# Tuning an antibody against a Parabacteroides DNA-binding protein

The target is a DNA-binding protein from Parabacteroides: MKMSMDDAKKALEFINMKTGGLHCPMCKQRIFDLAPVELQLLGFTREGTSISLDGNVNYISVISATCKNCGYIVNFSLKLMGLAE

The starting antibody Fv, numbered sequentially along each chain: VH: QVQLQESGPGLVKPSETLSLTCTVSGGSIRTSPWNWIRQPPGKGLEWIGYVSHSGRTEYNPSLKSRVSVSVDTSKNQFSLNLGSVTAADTAVYYCAREGWLADEEGIKLGPSGIDYWGQGTLVTVSS VL: QSALTQPASVSGSPGQSITISCTGTSSDVGRLNYVSWYQQHPGKAPKLMIYDVSKRPSGVSNRFSGSKSGNTASLTISGLQAEDEADYYCSSLGSDNEWVFGGGTKLTVL

This is the structural model for those sequences.
């Protein structure tokens, strides 16, 4: 889902404040693209031989920063930022 | 408005350690990387290194063996130590903030430039 | 990391436009869009005039503009005024997270 530009700016400011300037953990470069899109890391609950798809427990809403040097993707929880439920 | 002020001895003997402290006011040190930059009299600017509030550092490769930069978040300060100094280390030393400014388009995350500078302090290396 | 190459001096008359060049390599100026320009009057600290190649901080006149092509960045000052007389430095982010500075350009307003 596309985020508003105001919400994307809030996420950028939060990341800068908490990290003191994001560095890529893989290559140490300080250059990222940030898509203004809410992404979801899907999780599944296993019950016996079945997988349960409960929407309230099956995902983490994130914003992703992609390192422009090496392509490593850094994810940040939008819930922690107050930008998602 | 963020303000930076350098402090430390203006005279250092050869082979000793040059030590400076930068006091940050009007803003939190927990925002962006904090830099040291120097300028020998009549010459250009030379980047020394930076520190983030988490303690991560990067240094100019030509100085790396002699330099350390540190941060004290409780005092809202960061510091420079440059060891084994010679006359070539005589310069005006600036502490400075690296701006990580939000892009109006919201698609870039990275350093923008050095947006706040201290007044500078001359350090002379002499016997 | 090598210093960026700038002309030692440039000059212009009031009201004219001038351009200061800053030539680096594919490892700095040509690598990314992280070029900045600083103005320094005698006895003063540098002031950020342009960041991210072409962006102006709040309070910087729109007479100052920046651009980049390949490994060369440019600062253009239009409507030249006496107070523009200063030293100008470019800087770029290098491949090892370092800031690389140009040697500086003295602008004289005739």
């Amino acid at each position: 889902m596309k985020m508003s530009m105001d919400d994307a700016k809030k996420a950028l400011e939060f990341i800068n404040m908490k990290t003191g300037g994001l560095h890529c953990p893989m290559c140490k470069q300080r250059i990222f693209d940030l898509a203004p899109v809410e992404l979801q890391l899907l999780g599944f609950t296993r019950e016996g031989t079945s997988i349960s798809l409960d929407g309230n427990v099956n995902y983490i809403s994130v914003i992703s920063a992609t390192c422009k040097n090496c392509g490593y993707i850094v994810n940040f929880s939008l819930k922690l930022m107050g930008l998602a439920e | 408005q963020v303000q930076l002020q350098e402090s430390g001895p203006g005279l250092v003997k050869p082979s000793e350690t040059l030590s400076l402290t930068c006091t940050v006011s009007g803003g939190s040190i927990r925002t962006s990387p904090w830099n040291w930059i120097r300028q020998p009299p009549g010459k250009g600017l030379e980047w020394i290194g930076y520190v983030s509030h988490s303690g991560r550092t990067e240094y100019n490769p030509s100085l790396k063996s002699r330099v350390s930069v540190s941060v004290d978040t409780s005092k809202n300060q960061f510091s420079l130590n440059l060891g084994s100094v010679t006359a070539a280390d005589t310069a005006v030393y600036y502490c400075a903030r690296e701006g990580w400014l939000a892009d109006e388009e919201g698609i870039k995350l990275g350093p923008s430039g050095i947006d706040y500078w201290g007044q500078g302090t001359l350090v002379t290396v002499s016997s | 990391q090598s210093a960026l190459t700038q002309p030692a001096s440039v000059s212009g008359s009031p009201g004219q436009s001038i351009t200061i060049s800053c030539t680096g390599t594919s490892s700095d100026v040509g690598r990314l869009n992280y070029v900045s320009w600083y103005q320094q009057h005698p006895g003063k600290a540098p002031k950020l005039m342009i960041y991210d190649v072409s962006k102006r901080p709040s309070g910087v006149s729109n007479r100052f503009s920046g651009s980049k092509s390949g490994n060369t960045a440019s600062l253009t000052i239009s409507g030249l005024q006496a107070e523009d007389e200063a030293d100008y430095y470019c800087s770029s982010l290098g491949s090892d997270n370092e800031w690389v500075f140009g040697g500086g350009t003295k602008l004289t307003v005739l």

All structures and binding outcomes here are computed predictions rather than laboratory measurements.

## Variant 1

The starting antibody is the template for heavy-chain I107L + G110D and light-chain G94A. Heavy-chain I107 shares a backbone hydrogen bond with target L34, while the glycines graze target R30 and Q29, respectively.

These substitutions are likely detrimental to binding, so the template stays. The variant cannot be placed reliably on the target, leaving the cause unclear.

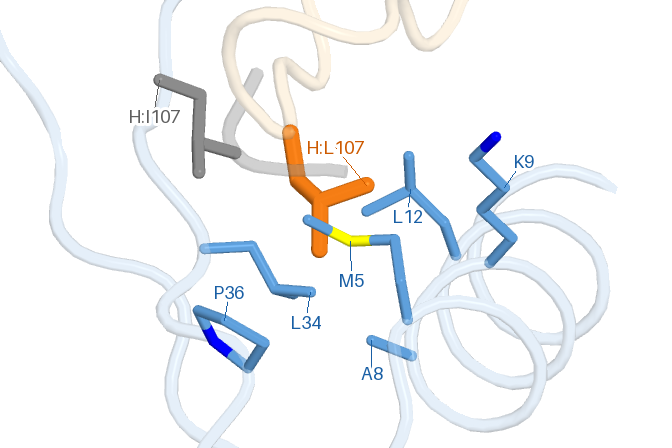
Heavy-chain I107L near target M5, L12 and L34, with the old side chain gray, the new one orange and target residues blue. Dashes in these pictures mark polar contacts in a single prediction; the text follows the consensus of the predictions, so the two can differ.

## Variant 2

Next come heavy-chain Y50R + E98I and light-chain R31K. The original tyrosine contacts target H23 and R30, the glutamate forms a salt bridge with target R30, and the light-chain arginine hydrogen-bonds to target Q29.

The result is predicted to be a looser binder than the template. No dependable pose emerges, but removing a negative charge and adding a positive one beside target R30 is plausibly unfavorable.

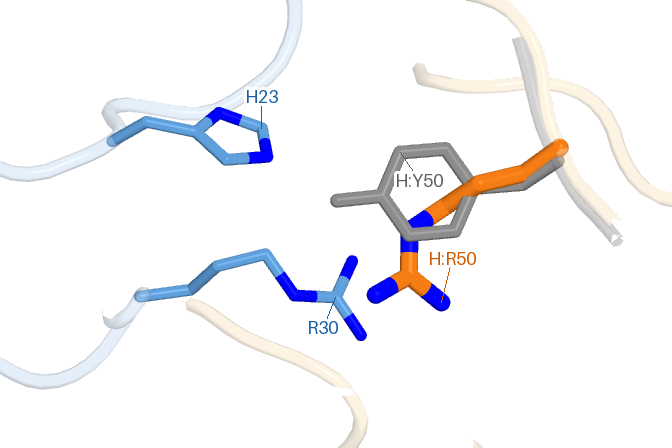
Heavy-chain Y50R, overlaid on the earlier pose, with target H23 and R30.

## Variant 3

This variant combines heavy-chain D103N + K108R with light-chain Y34T. The aspartate has no stable contact, the lysine brushes target L12 and F32, and the tyrosine rests against target I31.

The predicted consequence for binding is a gain, making this the template. Heavy-chain N103 grazes target M5. Heavy-chain R108 and P111 join light-chain T34 around target I31, and light-chain L93 reaches target R30. The smaller threonine may let neighboring loops settle closer, though no substitution is tested alone.

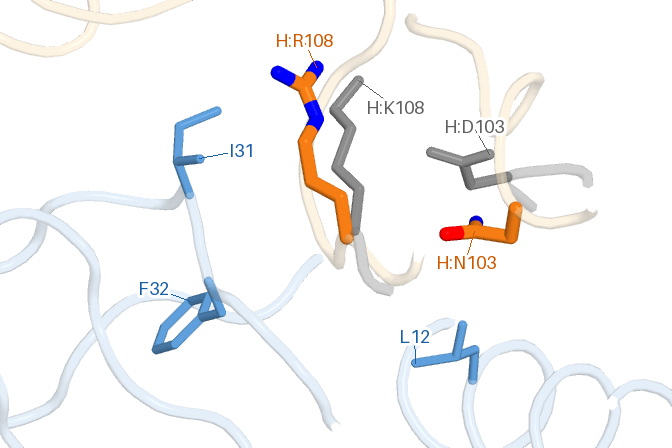
Heavy-chain K108R + D103N with target L12, I31 and F32.

## Variant 4

Heavy-chain S28N + Y50W + H53R alters CDR-H1 and CDR-H2. The serine skims target M17, the tyrosine hydrogen-bonds to target H23 and packs against R30, and the histidine contacts target T19 and G20.

The computed effect on binding is negative. Heavy-chain R53 hydrogen-bonds to the target backbone at M17 and K18, but heavy-chain N28 has no steady partner and W50 retains only target R30. Losing the bond to target H23 may contribute.

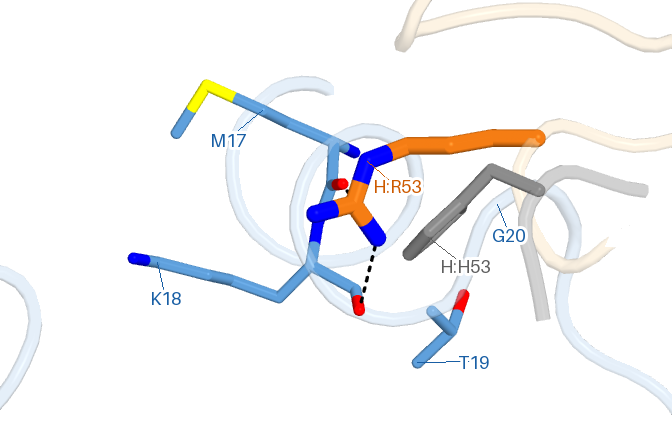
Heavy-chain H53R with target M17, K18, T19 and G20.

## Variant 5

In heavy-chain R56I + A102L + I107M, the outgoing arginine hydrogen-bonds to target H23, the alanine makes no lasting contact, and the isoleucine lies against target M5 and L34.

With these substitutions, binding is expected to be better, and all three join the template. Heavy-chain I56 still packs against target H23, heavy-chain L102 reaches L12 on the target helix, and heavy-chain M107 adds target P36 while keeping its backbone bond. Burying more hydrophobic surface probably helps.

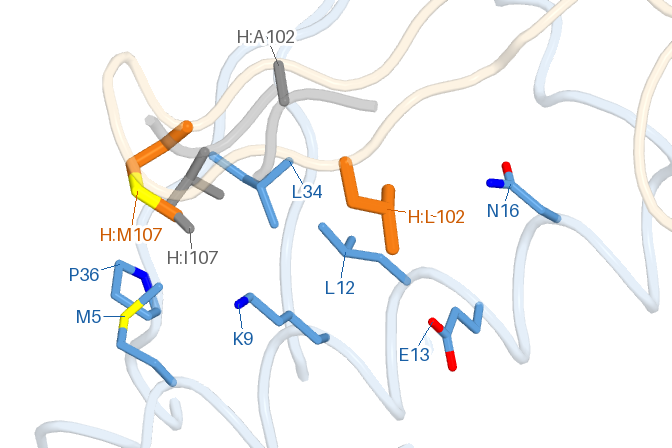
Heavy-chain I107M + A102L with target M5, L12, L34 and P36.

## Variant 6

Heavy-chain P33D + E104Y + G110S replaces a proline resting on target G21, a glutamate without a stable partner, and a glycine grazing target R30 and I31.

Predicted binding moves upward, and this becomes the template. Heavy-chain D33 hydrogen-bonds to target H23 and forms a salt bridge with target R30. Heavy-chain Y104 lies across target K9, L12 and E13, hydrogen-bonding to the last, while heavy-chain S110 meets target I31. Both charge pairing and an aromatic cover for the helix may contribute.

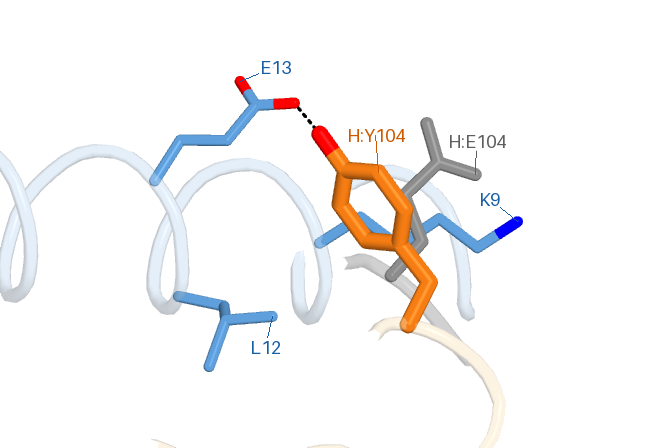
Heavy-chain E104Y with target K9, L12 and E13, the old binder overlaid on the new pose.

## Variant 7

Heavy-chain E98Y + Y104Q changes a glutamate paired with target R30 and the tyrosine covering target K9, L12 and E13.

Relative to the template, this pair is likely highly detrimental to binding. Heavy-chain Y98 has no stable contact, and Q104 merely brushes target M5. Heavy-chain D33 also loses its hydrogen bond to target H23. The missing salt bridge and missing helix packing could each be costly.

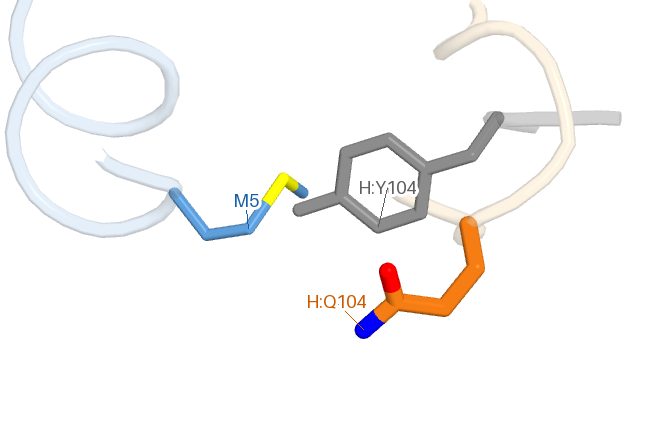
Heavy-chain Y104Q with target M5, the old binder overlaid on the new pose.

## Variant 8

Heavy-chain N103D + G106K restores the starting aspartate and introduces a lysine. The outgoing residues only skim target L12 and D33, respectively.

The resulting antibody is modelled as a tighter binder and becomes the template. Both new residues remain peripheral, so their own contacts do not explain the gain. Nearby, heavy-chain R108 forms a salt bridge with target D33, although it also approaches positively charged target K68. The benefit may come indirectly, through loop positioning.

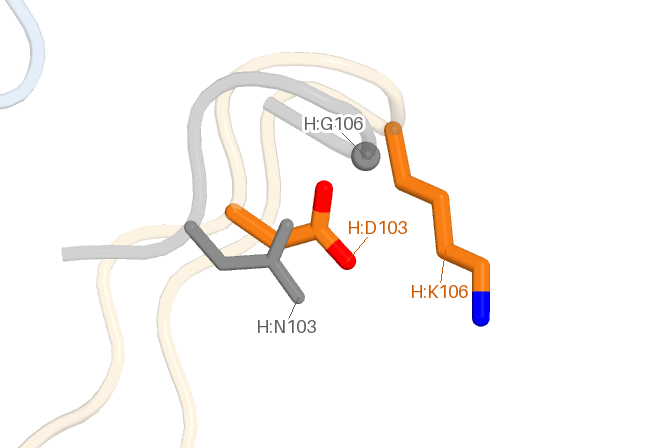
Heavy-chain N103D + G106K, with no target residue close enough to draw.

## Variant 9

Heavy-chain Y50S + R108E accompanies light-chain L32N. The tyrosine packs against target R30, the arginine contacts target I31 and D33, and the leucine touches target I31 and K68.

The modelled consequence for binding is a loss. Heavy-chain E108 pairs with target K68 but sits near negatively charged target D33. Heavy-chain S50 loses steady contact, and light-chain N32 keeps only target I31. Charge reversal seems to trade one repulsion for another while packing is lost elsewhere.

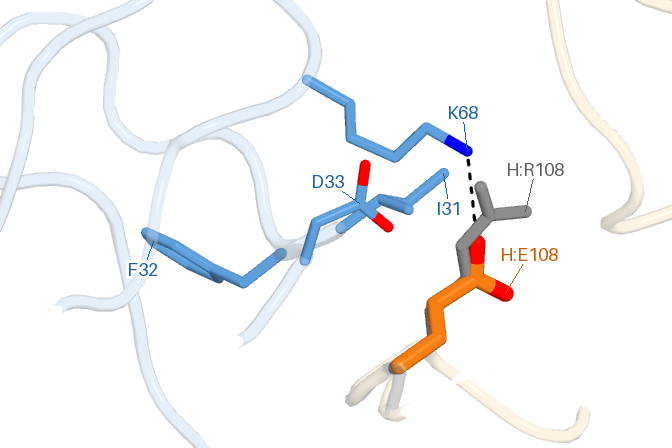
Heavy-chain R108E with target I31, D33 and K68.

## Variant 10

In heavy-chain S32F + Y50F + L109W, the old serine grazes target G20 and the tyrosine contacts target R30. The leucine nestles among target L12, N16, L22 and L34, its backbone bonded to target F32.

The predicted effect on binding is strongly negative. Heavy-chain F32 gains a backbone bond to target G20, and heavy-chain F50 keeps its packing. However, heavy-chain W109 loses target L12 and L34, and heavy-chain W100 loses target H23 and R30. The new tryptophan may be too bulky, displacing the loop.

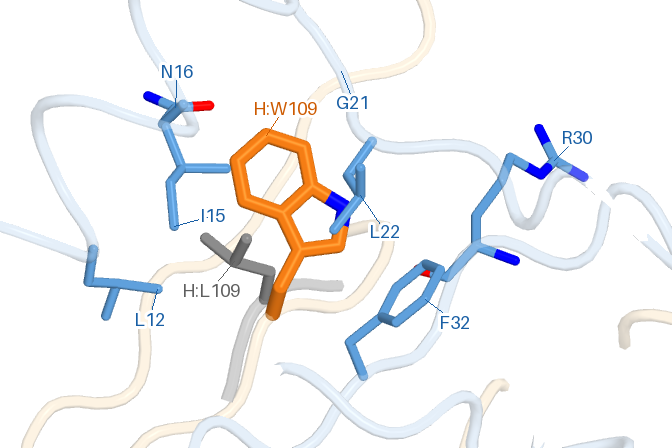
Heavy-chain L109W with target L12, N16, L22 and F32.

## Variant 11

Heavy-chain L102I + L109V and light-chain L93G replace three leucines. The first contacts target L12, E13 and N16, the second target L12, N16, L22 and L34, and the third target I31.

With these changes, binding is expected to be comparable, and the template stays. Heavy-chain I102 keeps the same partners, V109 retains target L12, N16 and the backbone bond, and light-chain G93 disengages. New packing by heavy-chain W100 and M107 may offset the losses.

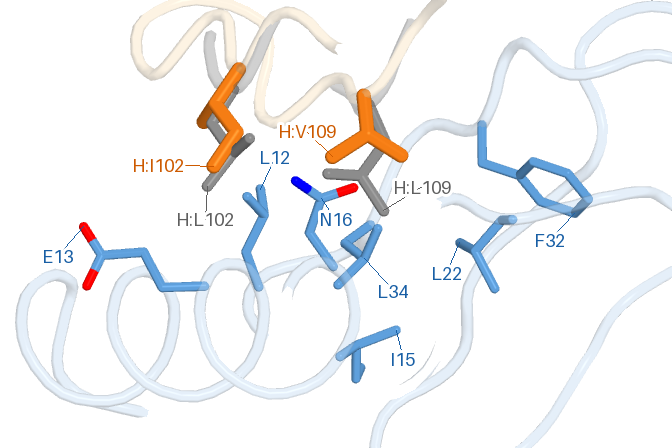
Heavy-chain L109V + L102I with target L12, E13, N16 and L22.

## Variant 12

Heavy-chain Y50D + M107A + L109M changes the tyrosine against target R30, the methionine against target A8, L12 and L34, and the leucine against target L12, N16, L22 and L34.

Predicted binding moves sharply downward. Heavy-chain D50 gains a salt bridge to target R30, but heavy-chain A107 keeps only its backbone bond, and M109 loses target N16 and L34. Heavy-chain R108 also loses its salt bridge. Together, these losses probably outweigh the new charge pair.

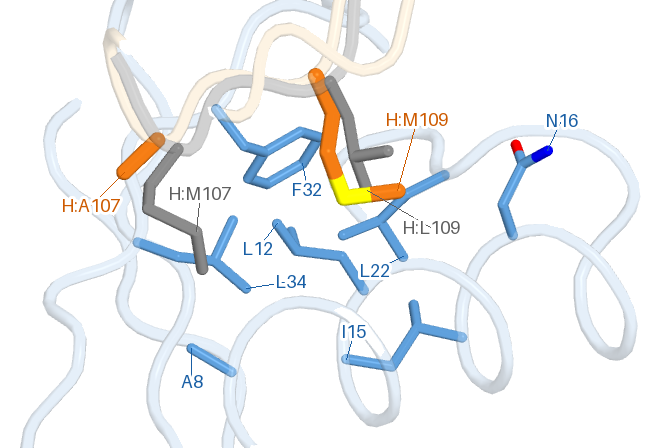
Heavy-chain L109M + M107A with target A8, L12, L22 and L34.

## Variant 13

Here heavy-chain Y104R + P111L joins light-chain L32I. The tyrosine covers target K9, L12 and E13, the proline meets target R30, and the leucine contacts target I31 and K68.

This combination is likely very detrimental to binding. Light-chain I32 keeps its partners and heavy-chain L111 adds target I31, but heavy-chain S110 and light-chain T34 lose that residue. Heavy-chain R104 only grazes target M5 and K9. As in variant 7, removing the tyrosine from the helix is a plausible cause.

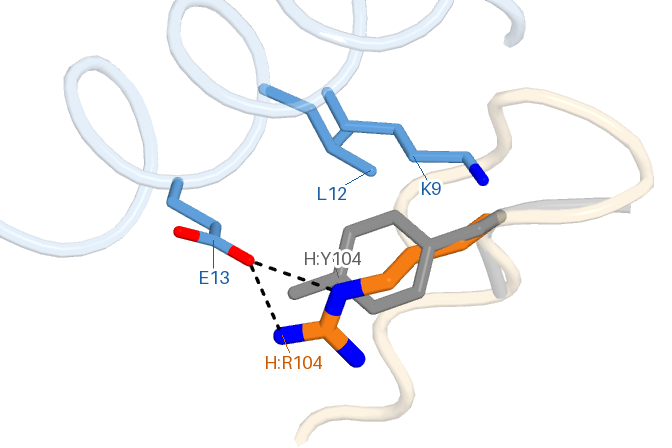
Heavy-chain Y104R with target K9, L12 and E13.

## Variant 14

Heavy-chain S110T comes with light-chain R31K + L32N. The serine contacts target I31, the arginine brushes target Q29 and N69, and the leucine touches target I31 and K68.

The variant is predicted to bind about as tightly as the template and is not adopted. Heavy-chain T110 and light-chain N32 retain target I31, while light-chain K31 hydrogen-bonds to target N69. This apparent tolerance suggests that variants 2 and 9 suffer mainly from their heavy-chain substitutions.

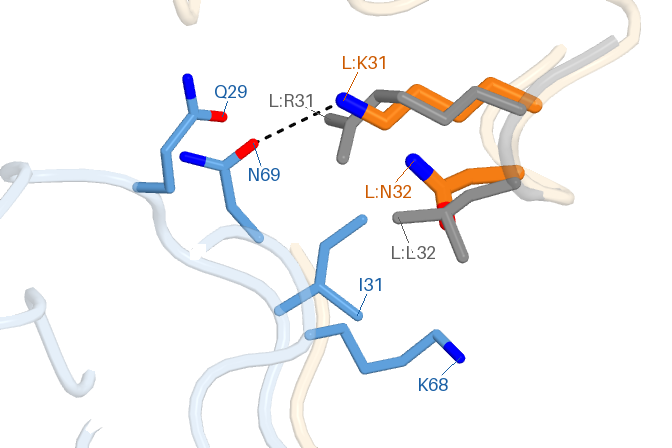
Light-chain L32N + R31K with target Q29, I31, K68 and N69.

## Variant 15

Heavy-chain P111F and light-chain L32K replace the proline against target R30 and the leucine against target I31 and K68.

The computed consequence for binding is a large loss. Heavy-chain F111 spreads across target G21, H23 and R30, while light-chain K32 shifts to target Q29. Heavy-chain Y50, T57 and W100 each lose a contact, suggesting that the new ring crowds its neighbors, though the lysine may share responsibility.

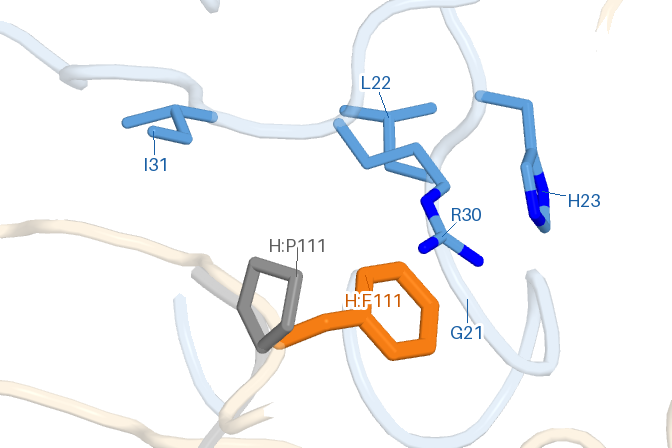
Heavy-chain P111F with target G21, H23 and R30.

## Variant 16

Heavy-chain L102V + D103W is paired with light-chain W99Q. The leucine lies against target L12, E13 and N16, while the aspartate and the old tryptophan skim target L12 and R30, respectively.

The expected effect on binding is negative. Heavy-chain V102 loses target E13, and neither other replacement makes steady contact. Heavy-chain R108 and L109 also shed packing, so CDR-H3 may sit less snugly.

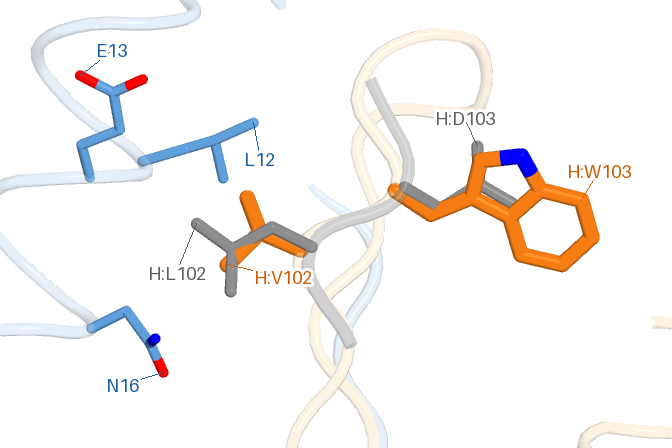
Heavy-chain L102V + D103W with target L12, E13 and N16.

## The final design

Variant 8 is the overall best, with far better predicted binding than the start. It carries heavy-chain P33D + R56I + A102L + E104Y + G106K + I107M + K108R + G110S and light-chain Y34T.

Its sequence: VH: QVQLQESGPGLVKPSETLSLTCTVSGGSIRTSDWNWIRQPPGKGLEWIGYVSHSGITEYNPSLKSRVSVSVDTSKNQFSLNLGSVTAADTAVYYCAREGWLLDYEKMRLSPSGIDYWGQGTLVTVSS VL: QSALTQPASVSGSPGQSITISCTGTSSDVGRLNTVSWYQQHPGKAPKLMIYDVSKRPSGVSNRFSGSKSGNTASLTISGLQAEDEADYYCSSLGSDNEWVFGGGTKLTVL

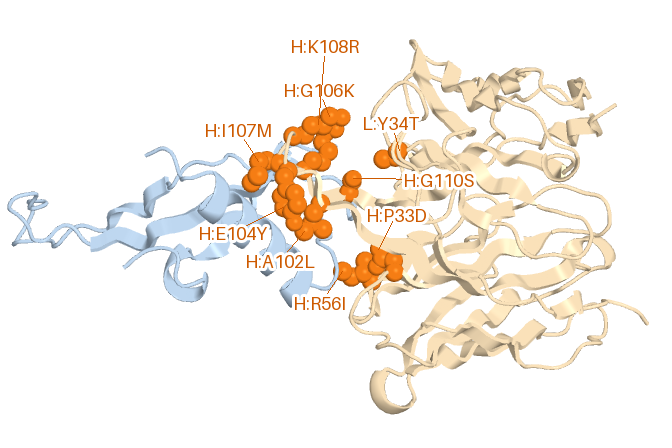
The final complex, with the target pale blue, the binder pale orange and side chains that differ from the start as orange spheres.

## What this target wants

Because substitutions come in groups, individual preferences are inferences. The predictions favor a CDR-H3 that covers the surface around target L12 and L34 with hydrophobic side chains: leucine or isoleucine at heavy-chain 102, tyrosine at 104, methionine at 107, and leucine or valine at 109. The last two positions also make backbone hydrogen bonds to the target strand at L34 and F32.

Around target R30, the predictions favor acidic residues at heavy-chain 33 and 98, with packing from heavy-chain Y50, W100 and compact P111. Heavy-chain R108 suits target I31 and D33, while small polar residues at heavy-chain 110 and light-chain 34 fit beside target I31. Light-chain 31 and 32 appear to allow some variation.

The models argue against adding bulk at heavy-chain 109 or 111, trimming heavy-chain 107 to alanine, or reversing the charge at heavy-chain 108. Heavy-chain Y50, E98 and Y104 look worth keeping, since every variant that replaces one is predicted to bind less well.